# Tuning an antibody Fv against a cyanobacterial DUF4351 protein

The target is a DUF4351 domain-containing protein from Cyanophyceae, and the sequence here may be just one domain of it. The binder is an antibody Fv with heavy (HC) and light (LC) chains, numbered sequentially along each chain rather than by an antibody scheme.

Target: MRESVIYQDIRESGKAQGREEGRREEAVSLILRLLNRRLGEISSTLSQQIQELSLEQLETLGEALLDFTSLTDLTTWLSEIET

Starting Fv: VH: QVQLQQSGAELVKPGASVKLSCKASGYTFTSYDMYWVKQRPGQGLEWIGEIKPWNDKTNFNEKFKSKATLTVDKSSSTAYMQLSSLTSEDSAVYYCTRDDEDSYWGQGTLVTVSA VL: DIQMTQSPASLSVSVGETVTITCRASENILGLVAWYQQKQGKSPQLLVYAKGRLADGVPSRFSGSGSGTQYSLKINSLQSEDFGSYYCQHLVILPLTFGGGTKLEIK

Folding the sequences together gives this model.
């Protein structure tokens, strides 16, 4: 019976999508905590904007925030990716 | 339909405390921040602070940090603000509000501090 | 804290005129500004949310615009029901401060 091979491929694809979304969600949580500690408590509205970022953008933001010293650095960074 | 129903007007003496309530209905109470706003007669709006109902975390405008205490009762979907050591400067209308794209405000509670 | 400087403090206009109210933020707020209308004796009501998004049920004669530190609320063809007070609020970092308000009176 060969049905198990196709069934396993579907199941493994679903697991891969779950892991990818889980990684993005963990990245959002970490980035928001770091931003809050560096820049002060950000609003739920700004948090939602950051939560819309892709995993690649979140990872890039995580690297950039190491150099942030003010809210202006964050807002400049966010303005440049919206362009 | 989302509603925020606030408690009735308060007439209190200087030095006392008052506890204002804001009962939420029509949405999942623990999914949204609740914040409070002060408006003195004939004046503008001042942001007091917020509470996250899912974990009780609060954040305050520094001006109000020693004046206001924010709590929630999740079982009744009710937010509370206690104002302490009342003075005439505390006479105002106080609003609760859920801030998001669909912003909802309570009807306000008038607090009058009079000797 | 981010300061919101709102102008004018009051304005007397006739029905049918176009009104512009401005807010200047002390820092870049990324278009994250909300505008509220408050009629006498009532709670504030949202008119425009972040990035110029009109709230549900708000007439299209209201519009929000601006970027960086400069923001405006425009009311085209003023109607008699539009008088009252108007407030801006930034939505970036806590505290979420309001502008000082604009009282709109009918001439």
């Amino acid at each position: 019976m060969r049905e198990s091979v196709i069934y396993q491929d579907i199941r493994e694809s679903g697991k891969a999508q779950g892991r990818e979304e889980g990684r993005r969600e963990e990245a959002v949580s970490l980035i928001l905590r770091l931003l809050n500690r560096r820049l002060g408590e950000i609003s739920s509205t700004l948090s939602q904007q950051i939560q819309e970022l892709s995993l690649e953008q979140l990872e890039t933001l995580g690297e950039a925030l190491l150099d942030f010293t003010s809210l202006t650095d964050l807002t400049t960074w966010l303005s440049e990716i919206e362009t | 339909q989302v509603q925020l129903q606030q408690s009735g007007a308060e007439l209190v003496k200087p030095g006392a405390s008052v506890k204002l309530s804001c009962k939420a209905s029509g949405y999942t109470f623990t999914s949204y921040d609740m914040y409070w706003v002060k408006q003195r007669p004939g004046q503008g709006l001042e942001w007091i602070g917020e509470i996250k109902p899912w974990n009780d975390k609060t954040n305050f405008n520094e001006k109000f940090k020693s004046k206001a205490t924010l709590t929630v009762d999740k079982s009744s979907s009710t937010a509370y603000m206690q104002l302490s050591s009342l003075t005439s400067e505390d006479s105002a209308v106080y609003y609760c509000t859920r801030d998001d794209e669909d912003s909802y405000w309570g009807q306000g509670t008038l607090v009058t501090v009079s000797a | 804290d981010i300061q919101m400087t709102q102008s004018p403090a009051s304005l007397s206009v006739s029905v049918g005129e176009t009104v512009t109210i401005t807010c200047r933020a002390s820092e870049n707020i990324l278009g994250l500004v909300a505008w509220y209308q408050q009629k006498q004796g009532k709670s504030p009501q949202l008119l425009v949310y972040a990035k110029g998004r009109l709230a549900d049920g708000v007439p299209s004669r209201f519009s929000g615009s601006g970027s960086g530190t400069q923001y405006s609320l425009k009311i085209n063809s003023l109607q008699s029901e539009d008088f009252g007070s108007y407030y801006c609020q930034h939505l970036v970092i806590l505290p979420l401060t309001f502008g000082g308000g604009t009282k709109l009176e009918i001439k």

The site includes a target loop from G40 to S43, the helix after it (S44 to Q49), and a helical stretch from L71 to E82. It offers exposed backbone, small hydroxyl groups, leucines and acidic side chains. All structures and outcomes here are computed predictions, with no affinity measurements behind them.

Each step mutates the best design so far, called the template, and is compared with it. Residues labelled HC or LC belong to the binder, and their unlabelled partners belong to the target.

## Step 1: LC L91R

LC L91, in CDR-L3, packs against T45 and hydrogen-bonds to S43 through its backbone. Arginine here is predicted to be beneficial and enters the template.

LC R91 keeps both interactions and adds a hydrogen bond to T45, although LC I93 loses contact with E41. The likely advantage is that arginine can lie against the threonine while also reaching a polar partner.

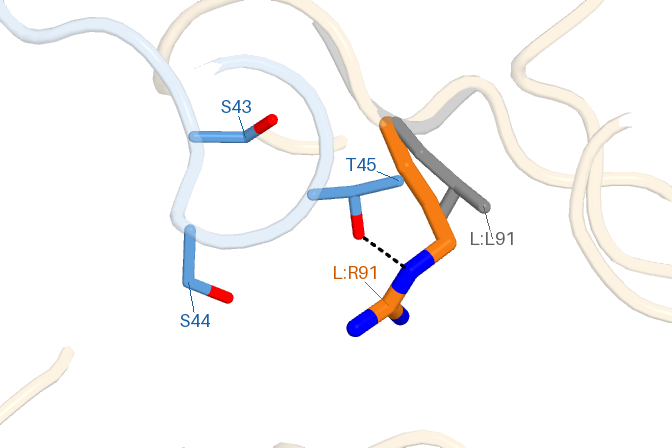
LC L91R beside target S43, S44 and T45, with the old side chain gray, the new one orange and target residues blue. Only one of the repeated predictions is pictured each time, with dashes for its possible hydrogen bonds; the discussion ignores those that don't recur across predictions.

## Step 2: HC Y35H, HC D99W and LC I93N

HC Y35 has no consistent target contact, HC D99 in CDR-H3 hydrogen-bonds to S44, and LC I93 in CDR-L3 rests against G40 and L71. The triple mutant ranks far worse, so the template stays.

No reliable binding mode emerges. Replacing a small polar partner with bulky tryptophan could hurt, as could putting an amide against a leucine, but the mutations cannot be judged separately.

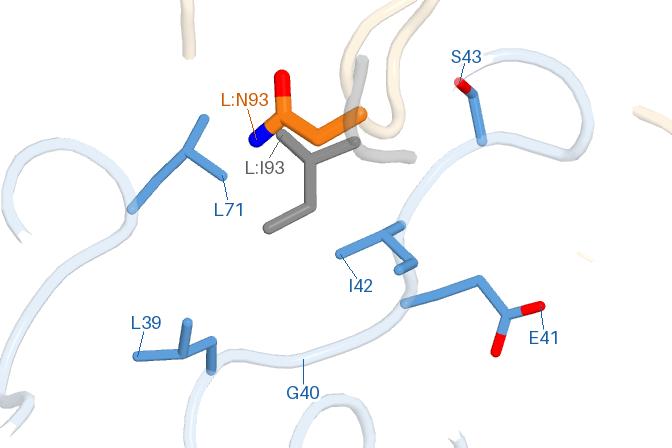
LC I93N with the target's L39 to S43 segment and L71.

## Step 3: HC K57R, LC N28S and LC L96V

HC K57 in CDR-H2 forms a salt bridge with E41, LC N28 in CDR-L1 lies against T75, and LC L96 in CDR-L3 grazes S43. Predicted affinity is much lower, and the set is dropped.

The Fv can no longer be placed on the target with confidence. These look like conservative substitutions, and there are no dependable contacts to show which one matters.

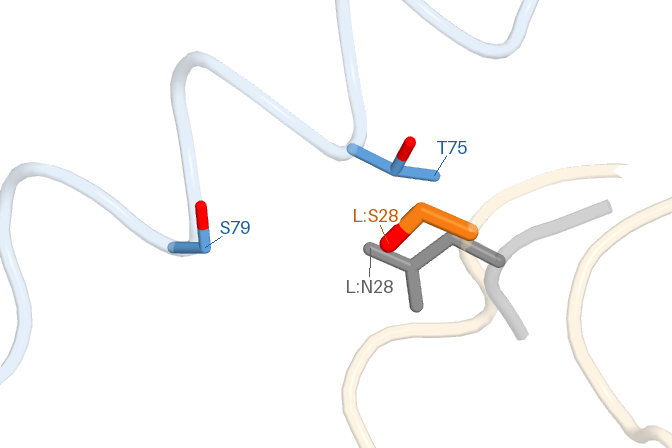
LC N28S near target T75 and S79.

## Step 4: LC V92T

LC V92, in CDR-L3, hydrogen-bonds through its backbone to S43, including the serine's main chain, and packs against L71. The threonine variant is expected to be a weaker binder and is not kept.

The hydrogen bonds survive, but the L71 contact goes. Trading a methyl for a hydroxyl probably weakens nonpolar packing in this template's geometry.

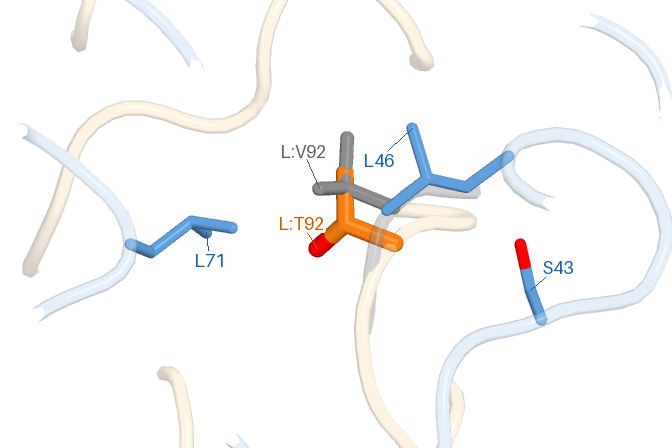
LC V92T among target S43, L46 and L71.

## Step 5: LC L94A

LC L94, also in CDR-L3, pairs backbone to backbone with E41 and lays its side chain against that residue. Alanine ranks better and joins LC R91 in the template.

The backbone bond remains, the packing disappears, and HC K52 gains a salt bridge with E41. In this background, a smaller side chain may give the glutamate room to reach the lysine.

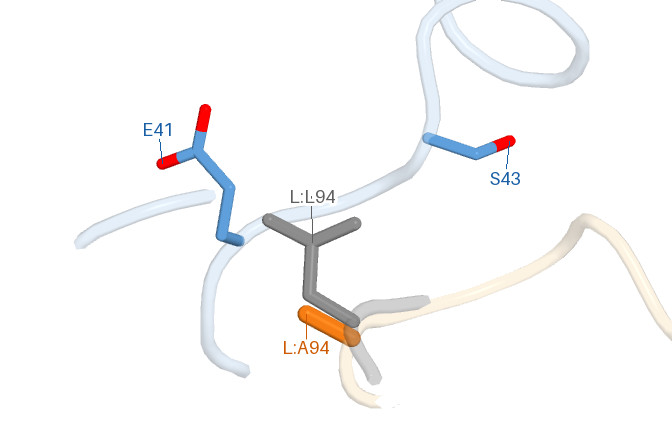
LC L94A next to target E41 and S43.

## Step 6: LC K51T

LC K51, in CDR-L2, forms a salt bridge with E82 in the starting design but has no persistent contact in the current template. The mutation is predicted to be deleterious, so lysine stays.

Threonine finds no steady partner either, while LC I93 regains contact with E41. The contacts do not explain the loss, though a longer-range attraction to the acidic E82 is possible.

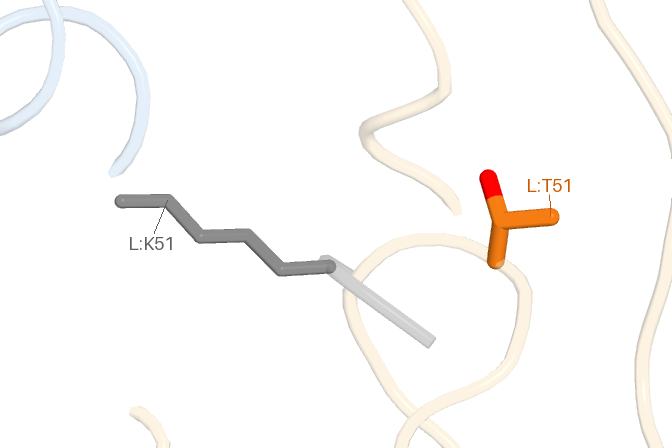
LC K51T, with the old binder overlaid on the new pose and no target residue close enough to draw.

## Step 7: LC L30G, LC R91L and LC V92T

LC L30, in CDR-L1, packs against T75 and L78. LC R91 hydrogen-bonds to S43 and T45, and LC V92 engages S43 and L71. Together, the mutations give higher predicted affinity, and all three are carried forward.

LC G30 only brushes T75, but its neighbours gain hydrogen bonds: LC E27 to the backbone of L71 and T72, and the LC N28 backbone to T72. LC L91 returns to packing against T45, both CDR-L3 positions keep their S43 bonds, and LC I93 loses a contact with L39.

Unlike in step 4, LC T92 does pack against L71. Glycine may let CDR-L1 settle closer to the helix and shift the fit, but the gain can only be credited to the combination.

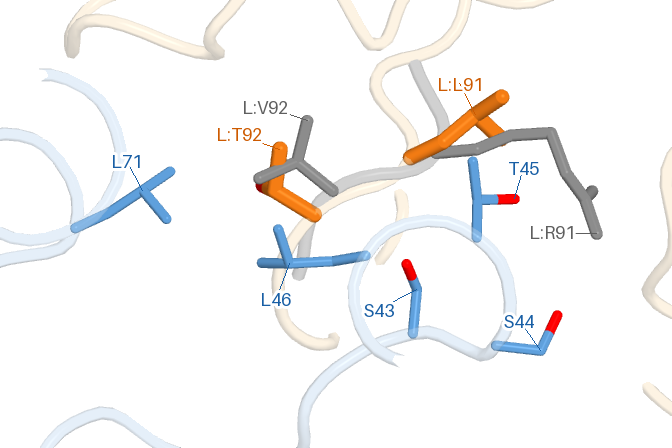
LC V92T and LC R91L with target S43, S44, T45, L46 and L71.

## Step 8: LC A94L

LC A94 holds E41 only through a backbone hydrogen bond. Restoring leucine is predicted to be beneficial, and this becomes the template.

Packing against E41 returns and the HC K52 salt bridge is lost, reversing the trade in step 5. Each direction wins in its own background, so the preference probably depends on the surrounding loops. The contacts alone do not show why the balance tips.

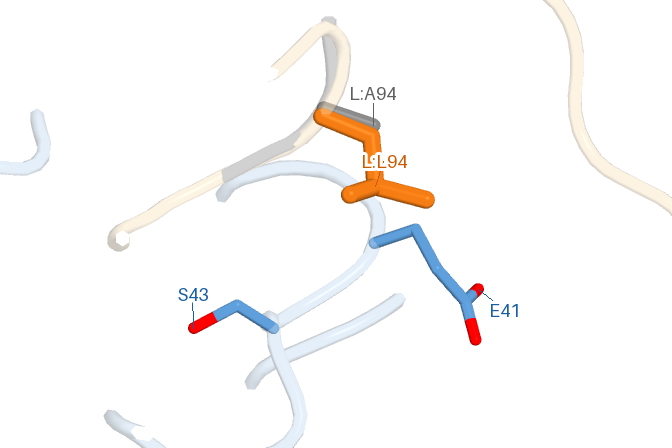
LC A94L beside target E41 and S43.

## Step 9: HC D99Y

HC D99 hydrogen-bonds to S44 at the start of the target helix. Tyrosine is predicted to be neutral, and the template keeps aspartate.

HC Y99 packs against S44 and hydrogen-bonds to T45, while HC D33 picks up a bond to S44. These new interactions seem to offset the lost one, so an aromatic ring can fit here.

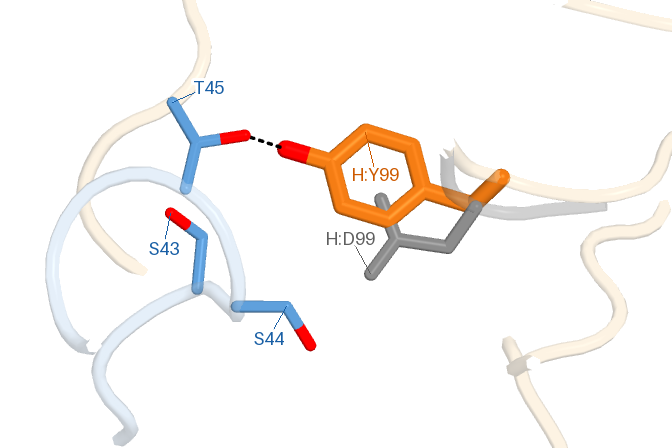
HC D99Y near target S43, S44 and T45.

## Step 10: LC N28S, LC G30I and LC L94Y

LC N28 now hydrogen-bonds to T72 and T75 and packs against T72. LC G30 skims T75, and LC L94 has its backbone bond and packing with E41. This variant is expected to be a much weaker binder and is set aside.

LC S28 makes only glancing contact with T75 and S79, while LC I30 packs against T75, L78 and S79. LC Y94 spreads over E41, I42 and S43 without the backbone bond. LC E27 and the framework residue LC I2 lose L71, HC D33 replaces HC D99 at S44, and LC L32 gains Q49.

The added packing apparently cannot make up for the lost hydrogen bonds, though no single mutation can be blamed.

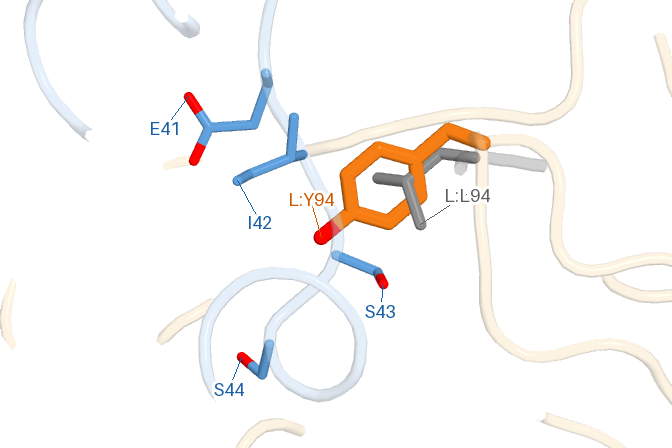
LC L94Y with target E41 to S44, showing the old binder overlaid on the new pose.

## Step 11: LC I93Y

LC I93 packs against E41, I42 and L71, linking the target loop to the later helix. With tyrosine, predicted affinity is far lower, so isoleucine stays.

The model finds no convincing docked arrangement. Since this is a lone mutation, it points directly to position 93, where a large ring probably cannot fit the space that isoleucine fills.

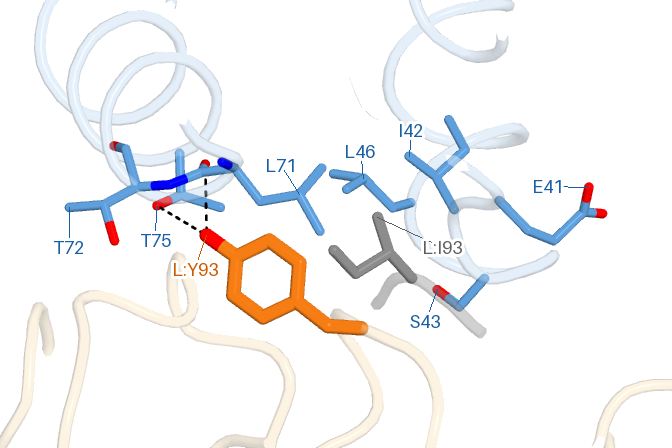
LC I93Y surrounded by target E41, I42, S43, L46, L71, T72 and T75.

## Step 12: LC E27M, LC K51R and LC L94H

LC E27 hydrogen-bonds to the backbone of L71 and T72, LC K51 has a salt bridge with E82 in this template, and LC L94 engages E41. The combination is predicted to be strongly deleterious and is discarded.

LC M27 packs against L71 but loses the hydrogen bonds, and LC I2 loses its L71 contact. LC R51 keeps the salt bridge and adds a bond to Q49, while LC H94 preserves the E41 interactions. Losing the glutamate is a plausible cause, but it is not isolated here.

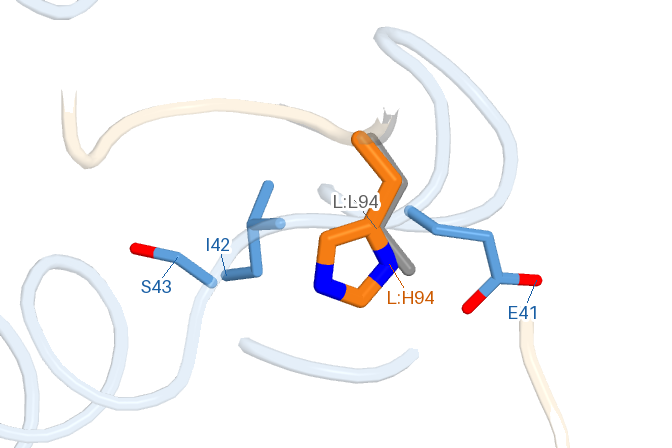
LC L94H alongside target E41, I42 and S43.

## Step 13: LC I29L

LC I29, in CDR-L1, makes only faint contact with L71 and T75. Leucine ranks about the same, leaving the template unchanged.

Its contacts are equally faint. LC N28 gains packing against T75 while LC I2 loses L71, which looks like an even exchange around a peripheral side chain.

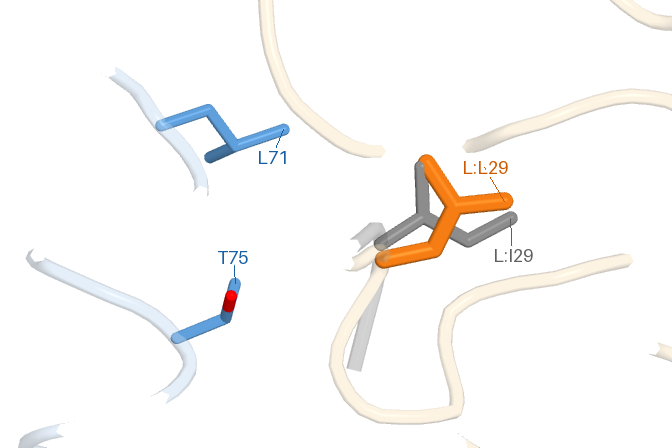
LC I29L near target L71 and T75.

## Step 14: LC E27G

LC E27 reaches the backbone of L71 and T72, where that helix begins. Predicted affinity is lower with glycine, and glutamate is retained.

LC G27 hardly reaches T72, and a new bond from LC N28 to T76 does not compensate. Helix starts expose backbone NH groups that suit a carboxylate, so the glutamate probably acts as a cap. That would also fit step 12.

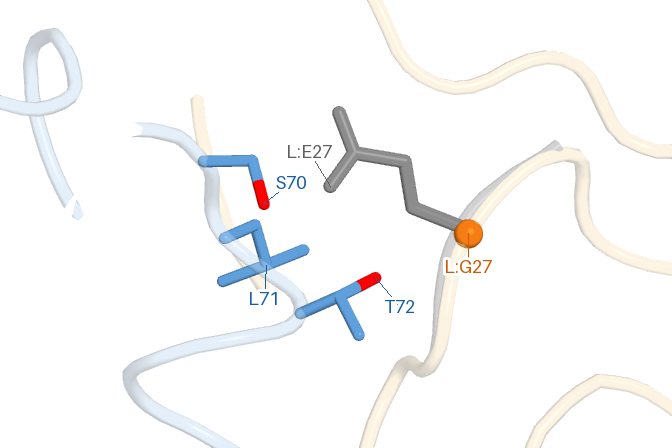
LC E27G with target S70, L71 and T72.

## Step 15: LC L94R

LC L94 packs against E41 and pairs with its backbone. Arginine ranks worse and is not adopted.

LC R94 keeps both interactions and adds a hydrogen bond to the I42 backbone, but forms no salt bridge with E41. LC L96 also loses its packing against S43. That loss, or the cost of partly burying a charge, may outweigh the new bond.

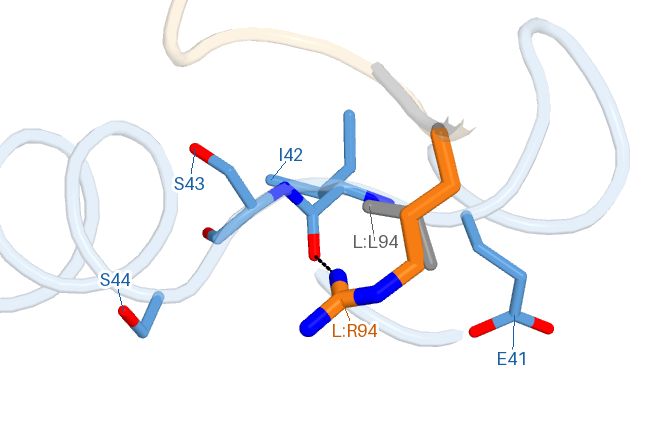
LC L94R beside target E41, I42, S43 and S44.

## Step 16: HC D99G, LC L32R and LC I93A

HC D99 hydrogen-bonds to S44, LC L32 in CDR-L1 packs against T45 and L46, and LC I93 contacts E41, I42 and L71. The variant is expected to be a far weaker binder, and the template stands.

No trustworthy complex is predicted. The set removes a polar partner, puts a charge against a leucine and trims a central hydrophobic side chain. Any of these could contribute.

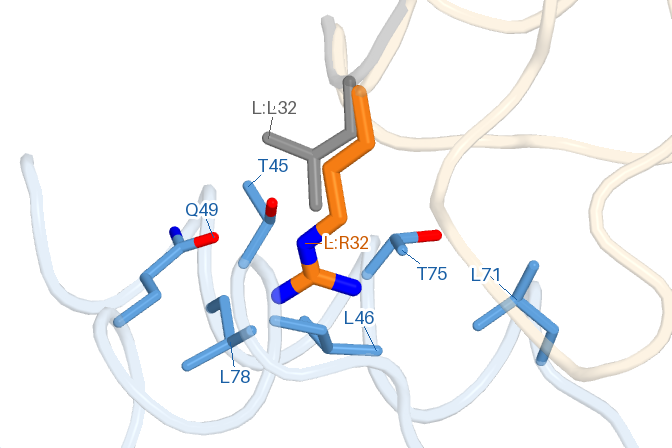
LC L32R near target T45, L46, Q49, L71, T75 and L78, with the variant overlaid on the earlier design's pose.

## The resulting design

The best design overall is the template from step 8: VH: QVQLQQSGAELVKPGASVKLSCKASGYTFTSYDMYWVKQRPGQGLEWIGEIKPWNDKTNFNEKFKSKATLTVDKSSSTAYMQLSSLTSEDSAVYYCTRDDEDSYWGQGTLVTVSA VL: DIQMTQSPASLSVSVGETVTITCRASENIGGLVAWYQQKQGKSPQLLVYAKGRLADGVPSRFSGSGSGTQYSLKINSLQSEDFGSYYCQHLTILPLTFGGGTKLEIK

It ranks far better than the start and has a confidently predicted interface. Only LC L30G and LC V92T differ from the starting Fv, because positions 91 and 94 both return to leucine.

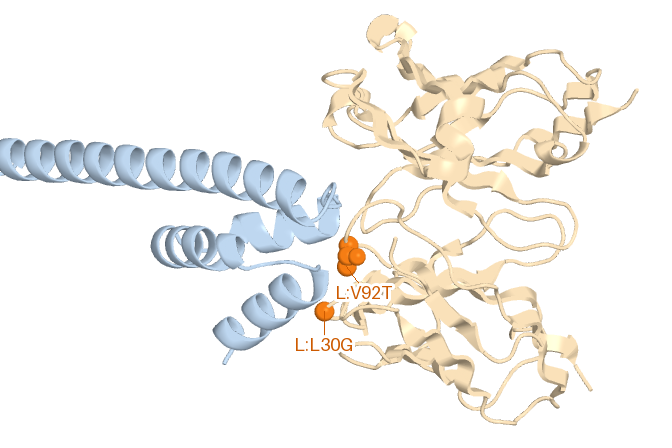
The whole final complex, with the target pale blue, the binder pale orange and side chains that differ from the start as orange spheres.

## What this target wants

The predictions favor a CDR-L3 whose backbone, at LC 91, 92 and 94, hydrogen-bonds to the target's E41 to S43 loop. They favor isoleucine at LC 93 against I42 and L71. Tyrosine there is strongly deleterious in the model, and the variants containing asparagine or alanine also fare badly, though alongside other mutations.

At the helix beginning with L71, they favor a carboxylate at LC 27. The best design pairs it with asparagine at LC 28 for T72 and T75, glycine at LC 30 and threonine at LC 92, although that threonine is predicted to be deleterious when introduced alone. Leucines at LC 91 and 94 suit this background, while arginine and alanine, respectively, help in earlier ones.

Around this core, the best design has leucine at LC 32 against T45 and L46, lysine at HC 57 facing E41, and lysine at LC 51 facing E82. HC 99 accepts aspartate or tyrosine near S44, and LC 29 accepts isoleucine or leucine.

The predictions argue against a bulky ring at LC 93, arginine at LC 94, removing the lysine at LC 51, and giving up the hydrogen bonds from LC 27.